# Designing a minibinder for a DUF885 protein from Myxococcia

The target is a DUF885 domain-containing protein from Myxococcia, and the sequence used may represent just one of its domains. The binding site spans several helices and nearby loops, where nonpolar side chains are mixed with charged ones. The binder has 71 residues and lays its two helices across this surface.

Target sequence: MMHLLPQPGEPLRDYRDRILPLAQTAIAPQRARVARMRDDFAALDAHQRAALDGAVQDAARAIQDRVTNGLLSGELRPATFKPMTGVAVARDVLDIVDRGNTRFLSSLTPDQRTRLASHRFDFADYLVFSARWEDALGVRDSAAPR

Starting binder: MREIERLLREFEEVFRLFLSSLEIVLELAREFRRDEGNPEIREDLKIASEILMYFFAKLLRIMREIRKEER

Here is the predicted structure of the unmutated complex.
Amino acid sequence: MMHLLPQPGEPLRDYRDRILPLAQTAIAPQRARVARMRDDFAALDAHQRAALDGAVQDAARAIQDRVTNGLLSGELRPATFKPMTGVAVARDVLDIVDRGNTRFLSSLTPDQRTRLASHRFDFADYLVFSARWEDALGVRDSAAPR
Amino acid sequence: MREIERLLREFEEVFRLFLSSLEIVLELAREFRRDEGNPEIREDLKIASEILMYFFAKLLRIMREIRKEER
Repeated sequence: MMHLLPQPGEPLRDYRDRILPLAQTAIAPQRARVARMRDDFAALDAHQRAALDGAVQDAARAIQDRVTNGLLSGELRPATFKPMTGVAVARDVLDIVDRGNTRFLSSLTPDQRTRLASHRFDFADYLVFSARWEDALGVRDSAAPR
Repeated sequence: MREIERLLREFEEVFRLFLSSLEIVLELAREFRRDEGNPEIREDLKIASEILMYFFAKLLRIMREIRKEER
């Protein structure tokens, strides 16, 4: 735990250089879990796969908007952070995730939904490792069309 | 009540990790804007963004637990 937080006075660049490799190791098990979830998608047709991809993209965009608003409002600024402000942000994002999950599941047949549930599909986990989060935080490829 | 207090402490700990990761992402985003052709910065930004959202997923799980305790 202590090695995952910045030390008092540690320059952000130094913290970044030590934490990125450690954090990649820490997320590898969850990345592997998401890769295994793709086995549950083998029976999806092209329209259902597009619904999954669209739900992921729309949820990521909505989360991007909420995080941007949180940065502008001060909710997500480290100097002024309060736990209940973080709870409000997380509550709003959980609602976005739940809506995306519902939209995806509504595109499936009852048998498909039952199969995903029995395999413990988790839309939030899939979203985390399937969306392009660098785009969600306002960073854009300057060559991309608008 | 005691369970809610434990969950809020856990939330705060993970949220501090989320905020620290957010600072890294914002720094990398500014660096990338100044050097948009640099593949090393783009890769670091992708990695940092994934880490940021990994911590956010943990926060969402804690929030689900808090909702259960409030019912």

All structures and binding outcomes here come from computation, not from measurement. Each candidate makes a swap in the working design, meaning the best binder so far, and is compared with it.

## 1. Y54F

If Y54F is applied to the binder, predicted binding stays about level. On the second helix, Y54 rests against target I27 and Q30. Phenylalanine keeps those contacts and also reaches target F129, which suggests that the ring does the work and the hydroxyl is dispensable. The starting binder remains the working design.

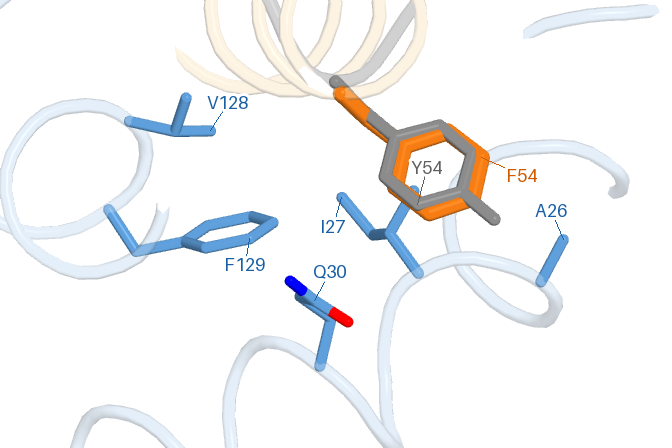
Y54F beside target I27, Q30 and F129, with the old side chain in gray, the new one in orange and target residues in blue. Here and below, any dashes link polar atoms that lie close in one sampled model; the description keeps to bonds found in a majority of the models.

## 2. L8F

For binding to the target, L8F is predicted to make little difference. L8, early in the first helix, only grazes target V87, whereas the larger phenylalanine settles against it. Binder F56 also meets target I63, and binder E70 forms a salt bridge with target R91. The added contacts bring no clear benefit, and the swap is not kept.

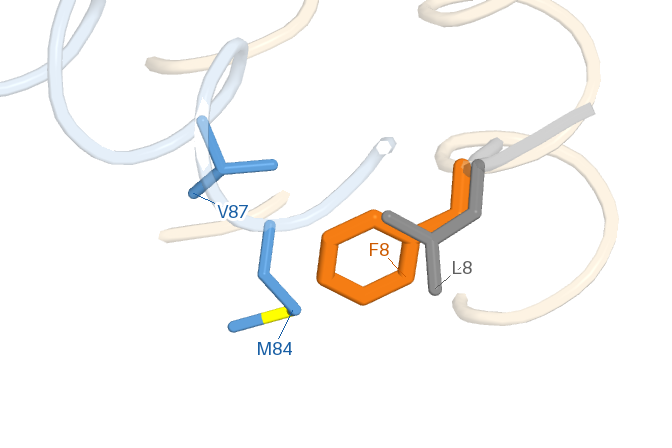
L8F near target M84 and V87.

## 3. L26I

Checked in silico, L26I looks like a wash. Leucine and isoleucine both lie against target L71 from the first helix, and binder S20 picks up target P6. The L71 contact seems indifferent to where the nonpolar side chain branches. L26 stays.

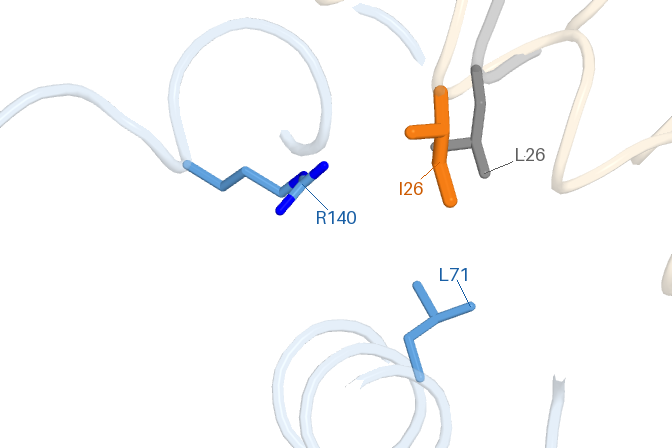
L26I with target L71 and R140.

## 4. E31P

Against the working design, E31P likely ties on binding. E31, late in the first helix, forms a salt bridge with target R16, while proline has no lasting target contact. Binder L22 gains target L76, and binder I47 gains target L20. These may offset the lost bridge, or the bridge may be worth little. Proline usually strains a helix, but no net cost shows here. The swap is not adopted.

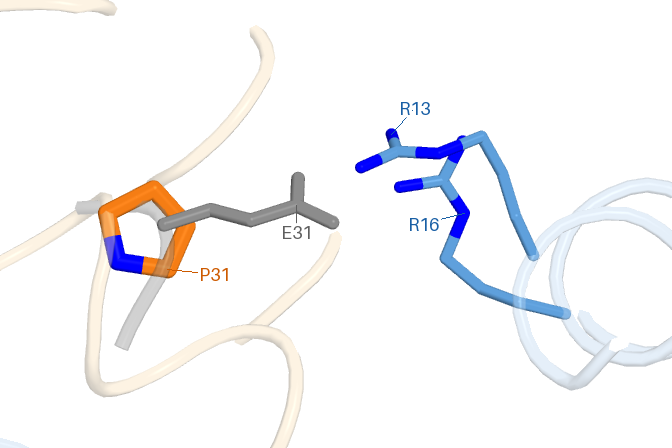
E31P near target R13 and R16.

## 5. R61E

The predicted consequence of R61E for complex formation is close to nil. Reversing this charge on the second helix removes a salt bridge with target D125 and leaves the glutamate without a steady partner. Elsewhere, binder R42 no longer sits near the like-charged target R132. That relief might compensate, although exposed salt bridges often contribute little because water competes for both charges. R61 stays.

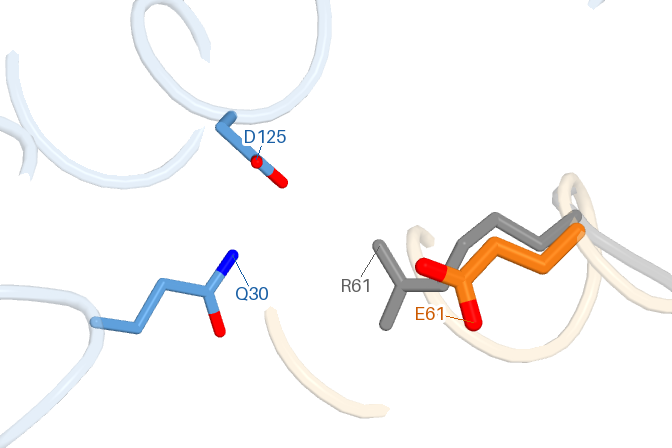
R61E with target Q30 and D125.

## 6. F11N

With F11N, predicted affinity is roughly retained. F11, on the first helix, covers target G86, V87 and A90, and the small, polar asparagine holds none of them. Binder F15 loses target L76 and binder Y54 loses target Q30, while binder L8 and L22 gain target V87 and V67, respectively. Other nonpolar residues may be making up for the missing ring. The working design keeps F11.

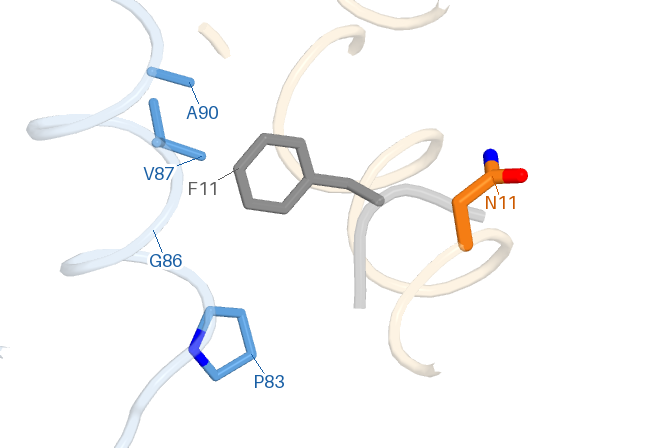
F11N facing target P83, G86, V87 and A90.

## 7. E13R

If E13R is applied, binding is expected to stay flat. Neither side chain holds a target contact from this first-helix position, which probably explains why the charge can be reversed freely. New contacts from binder L22 to target L76 and from binder E50 to target F129 bring no evident advantage. The swap is set aside.

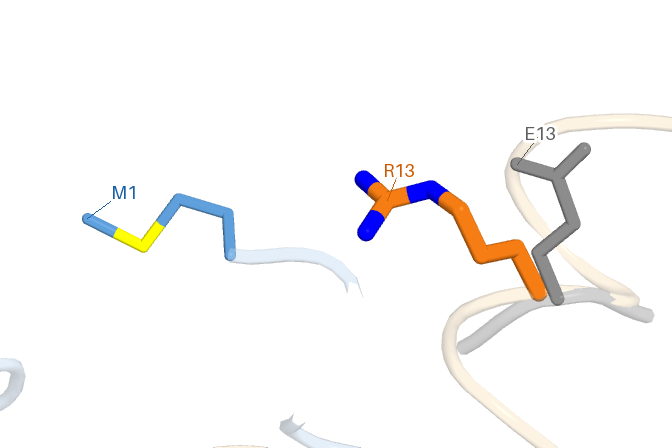
E13R near target M1.

## 8. F56L

For binding to the target, F56L is predicted to be highly beneficial. Position 56, on the second helix, touches target V93 with either side chain. The differences lie elsewhere: binder L22 gains target L76, and binder L60 extends to target V97.

A plausible reading is that the smaller, more flexible leucine lets the helices seat better on this nonpolar surface. The L22 contact also appears in candidates that tie, so it is unlikely to explain the gain alone. F56L joins the working design.

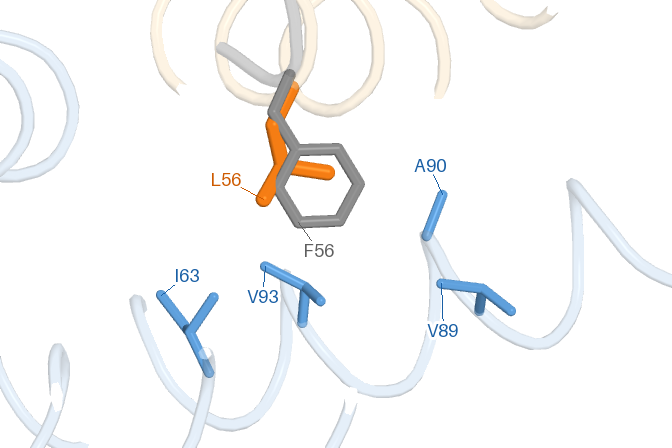
F56L among target I63, V89, A90 and V93.

## 9. K46Y

Checked in silico, K46Y looks like a major downgrade. K46, on the second helix, lies against target E134, and tyrosine finds no stable contact. Binder S49 also loses E134, binder L60 loses target V97, and the salt bridge from binder R64 to target D98 breaks. Binder L45 and I47 gain target V139 and L20, respectively.

Because the losses stretch along the helix, the bulky ring may be shifting how it sits, beyond simply removing a positive charge near a glutamate. K46 stays.

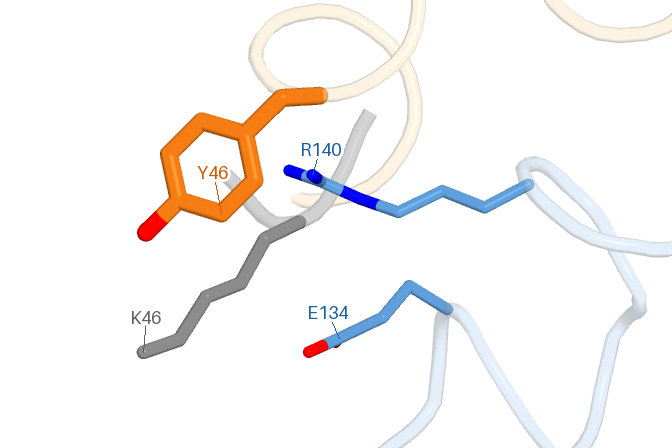
K46Y with target E134 and R140.

## 10. M53W

Against the working design, M53W likely loses on binding by a wide margin. M53, midway along the second helix, contacts target V128 and W133. Tryptophan keeps these and adds target I63 and V67, while binder L22 trades target L76 for V67 and binder E50 gains target F129. However, binder S49 loses target E134, and binder R67 loses its salt bridge with target D98.

The large, rigid ring may wedge the surfaces into a poorer fit, even though it touches more of the target. The swap is dropped.

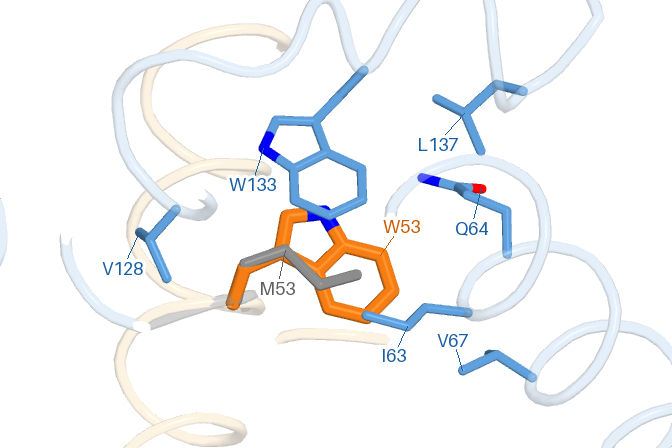
M53W among target I63, V67, V128 and W133.

## 11. R33F

The modelled consequence of R33F for complex formation is a loss. Binder R33, toward the end of the first helix, just brushes target D141 and S142. Phenylalanine instead leans on A143 and A144 in the target's tail. Two alanines offer a ring little shelter, and arginine may suit the vicinity of an aspartate better, though the contacts give no firm explanation. The binder keeps R33.

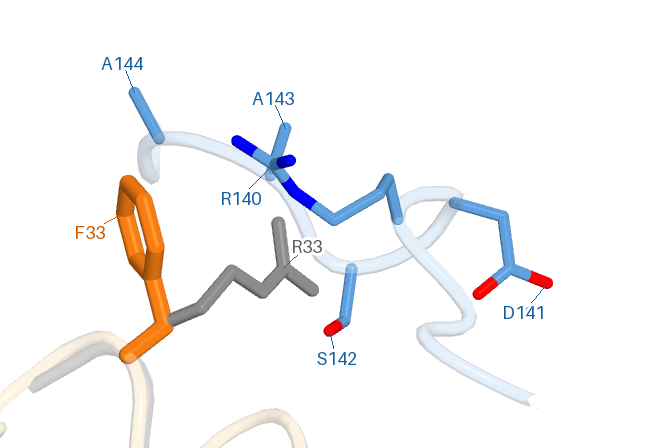
R33F alongside target D141, S142, A143 and A144.

## 12. L60H

With L60H, predicted affinity falls sharply. From the second helix, L60 nestles against target V93, L94 and V97, and histidine holds only L94. The bridge from binder R64 to target D98 and the contact from binder S49 to target E134 also go, while binder F32 and L45 reach target V139. A polar ring is probably a poor match for an aliphatic patch that offers it no side-chain hydrogen bonds. L60 stays.

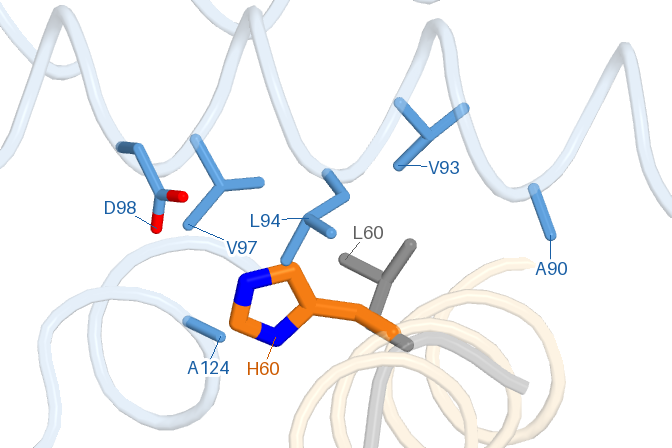
L60H with target V93, L94, V97 and D98.

## 13. R16I

If R16I is applied to the binder, predicted binding goes down. Binder R16, on the first helix, lies against target F81. Isoleucine contacts target L5 instead, and binder F18 gains target L76. Arginine's long chain and flat, charged tip can associate well with an aromatic ring, and a short, branched side chain apparently cannot replace that. The swap is not carried forward.

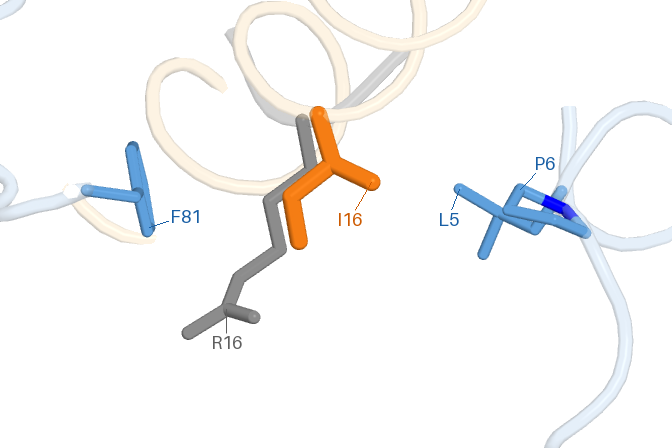
R16I near target L5, P6 and F81.

## 14. L26M

For binding to the target, L26M is predicted to be inconsequential. Methionine preserves the contact with target L71. Binder L22 gains target V67, binder L45 gains target V139, and binder S49 loses target E134. Together with L26I, this suggests that various medium-sized nonpolar side chains serve here. The working design is unchanged.

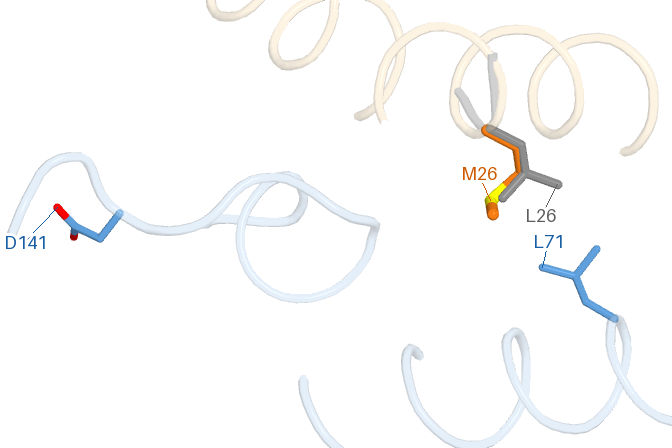
L26M with target L71 and D141.

## 15. R30N

Checked in silico, R30N looks about even. Neither arginine nor asparagine keeps hold of the target from this spot on the first helix, so the tolerance is unsurprising. Binder F32 gains target V139 and binder S49 loses target E134, a contact that again seems expendable. R30 stays.

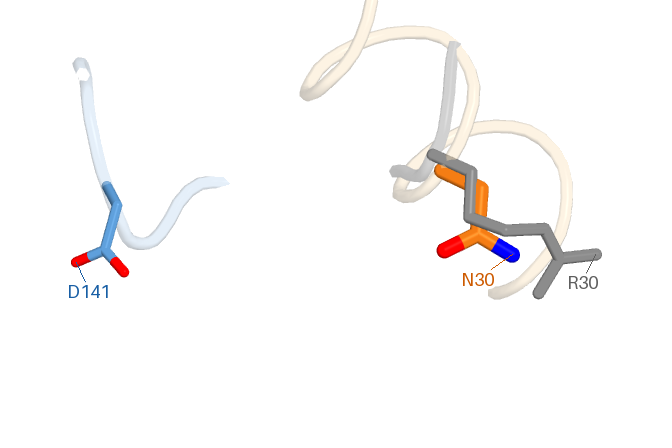
R30N near target D141.

## 16. R16Y

Against the working design, R16Y likely loses on binding. Tyrosine gives up the arginine's contact with target F81 and only skims target L5. Both the aliphatic and the aromatic replacement lose F81 and fare worse, which supports the inference that this contact matters. The binder keeps R16.

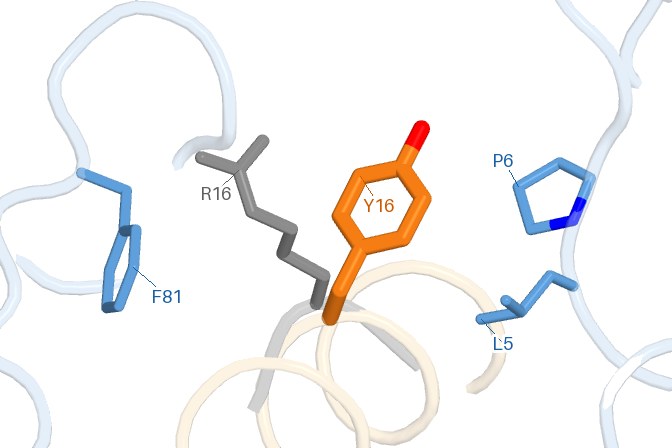
R16Y near target L5, P6 and F81.

## 17. F11D

The predicted consequence of F11D for complex formation is a heavy loss. Whereas F11 covers target G86, V87 and A90, the aspartate candidate cannot be placed reliably on the target, so its contacts are unknown.

The similarly sized asparagine is tolerated, which points to the cost of a negative charge on this nonpolar patch more than to the missing ring. That comparison is imperfect, because F11N was made before F56L entered the working design. F11 stays.

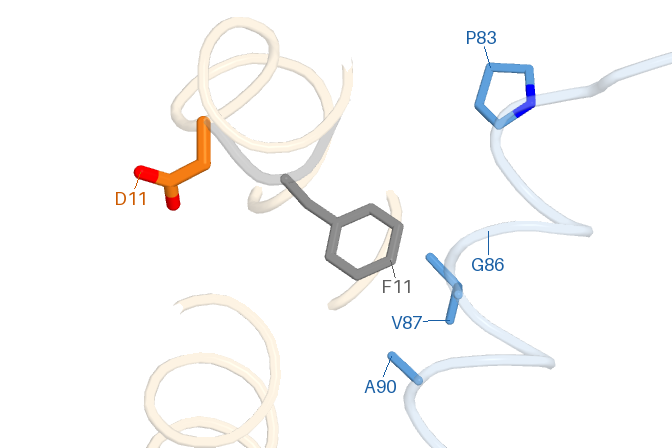
F11D with target P83, G86, V87 and A90.

## 18. M53K

With M53K, predicted affinity improves over the working design. Lysine keeps methionine's contact with target V128, exchanges target W133 for F129, and comes near the like-charged target R31. Binder I47 gains target L20, binder E50 gains target I27, and binder L56 gains target V128. Binder K46 and S49 release target E134, and S49 also leaves W133.

The second helix appears to settle toward a different set of partners, outweighing any repulsion from R31. Lysine is slender and flexible like methionine, so the contrast with tryptophan suggests that shape matters more here than hydrophobicity. The release of E134 also suggests that losing it is not the whole story behind K46Y. M53K joins the working design.

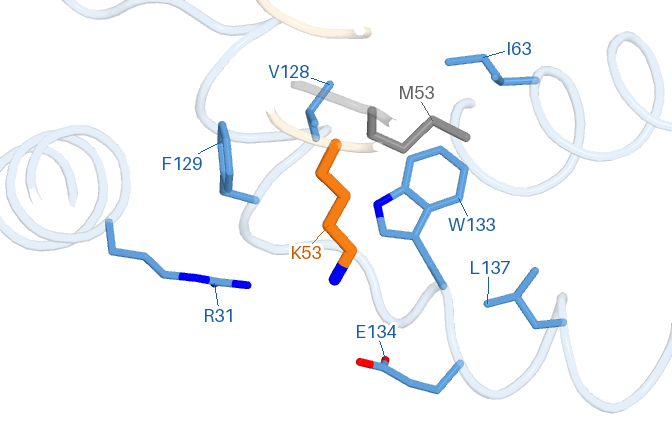
M53K among target R31, V128, F129 and W133.

## 19. F15Q

If F15Q is applied, predicted binding drops steeply. F15, on the first helix, spans target L76, F81 and G86, and glutamine retains only F81. Its neighbors suffer too: binder R16 loses F81, and binder L19 loses target L76 and P78. The ring seems to anchor this stretch of helix to the target's nonpolar loop in a way that a polar amide cannot. The swap is not kept.

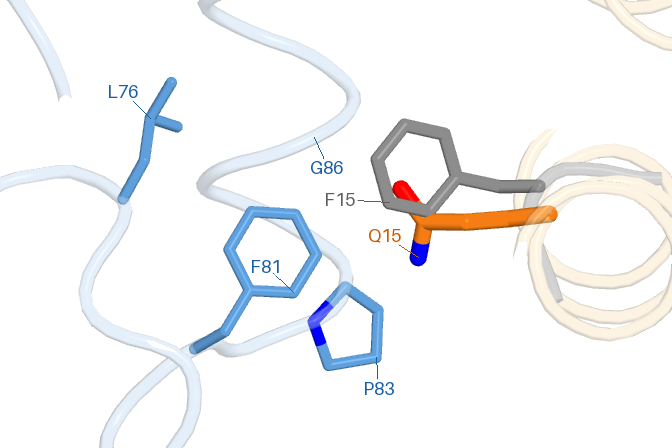
F15Q with target L76, F81, P83 and G86.

## The resulting design

The best design overall carries F56L and M53K. It is predicted to bind far better than the starting binder, and its interface is modelled with confidence.

Final binder: MREIERLLREFEEVFRLFLSSLEIVLELAREFRRDEGNPEIREDLKIASEILKYFLAKLLRIMREIRKEER

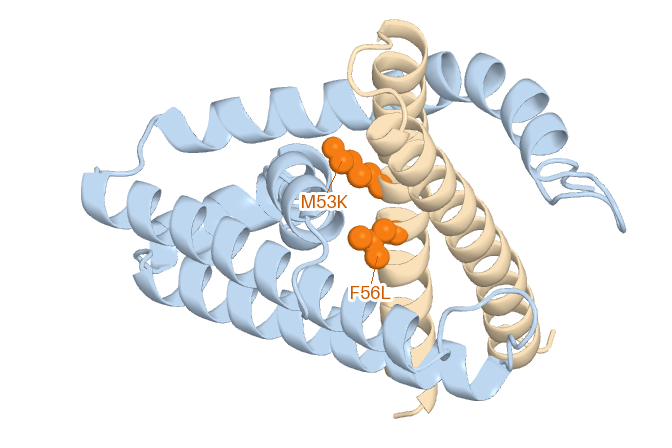
The whole final complex, with the target in pale blue, the binder in pale orange and the side chains that differ from the start as orange spheres.

## What this target wants from a binder

On the first helix, the predictions favor a firm hold on the target loop containing L76, P78 and F81. Binder F15 supplies a large nonpolar ring, supported by L19, and binder R16 suits target F81 better than isoleucine or tyrosine does. Binder position 11 accepts phenylalanine or, in the starting background, asparagine. Position 26 meets target L71 about equally well with leucine, isoleucine or methionine.

On the second helix, they favor side chains that fit without crowding: leucine at 60 against target V93 and L94, leucine over phenylalanine at 56, and a slender lysine at 53 beside target V128 and F129. Either tyrosine or phenylalanine serves at 54. The salt bridges from binder E31 and R61 appear individually dispensable, and positions 13 and 30 tolerate the polar swaps tried.

The predictions argue against polar replacements for binder F15 or L60, an acid at 11, and the aromatic rings tried at 33, 46 and 53. Extra contacts alone are a poor guide on this target, and the computed gains seem to come from swaps that help the binder as a whole sit better.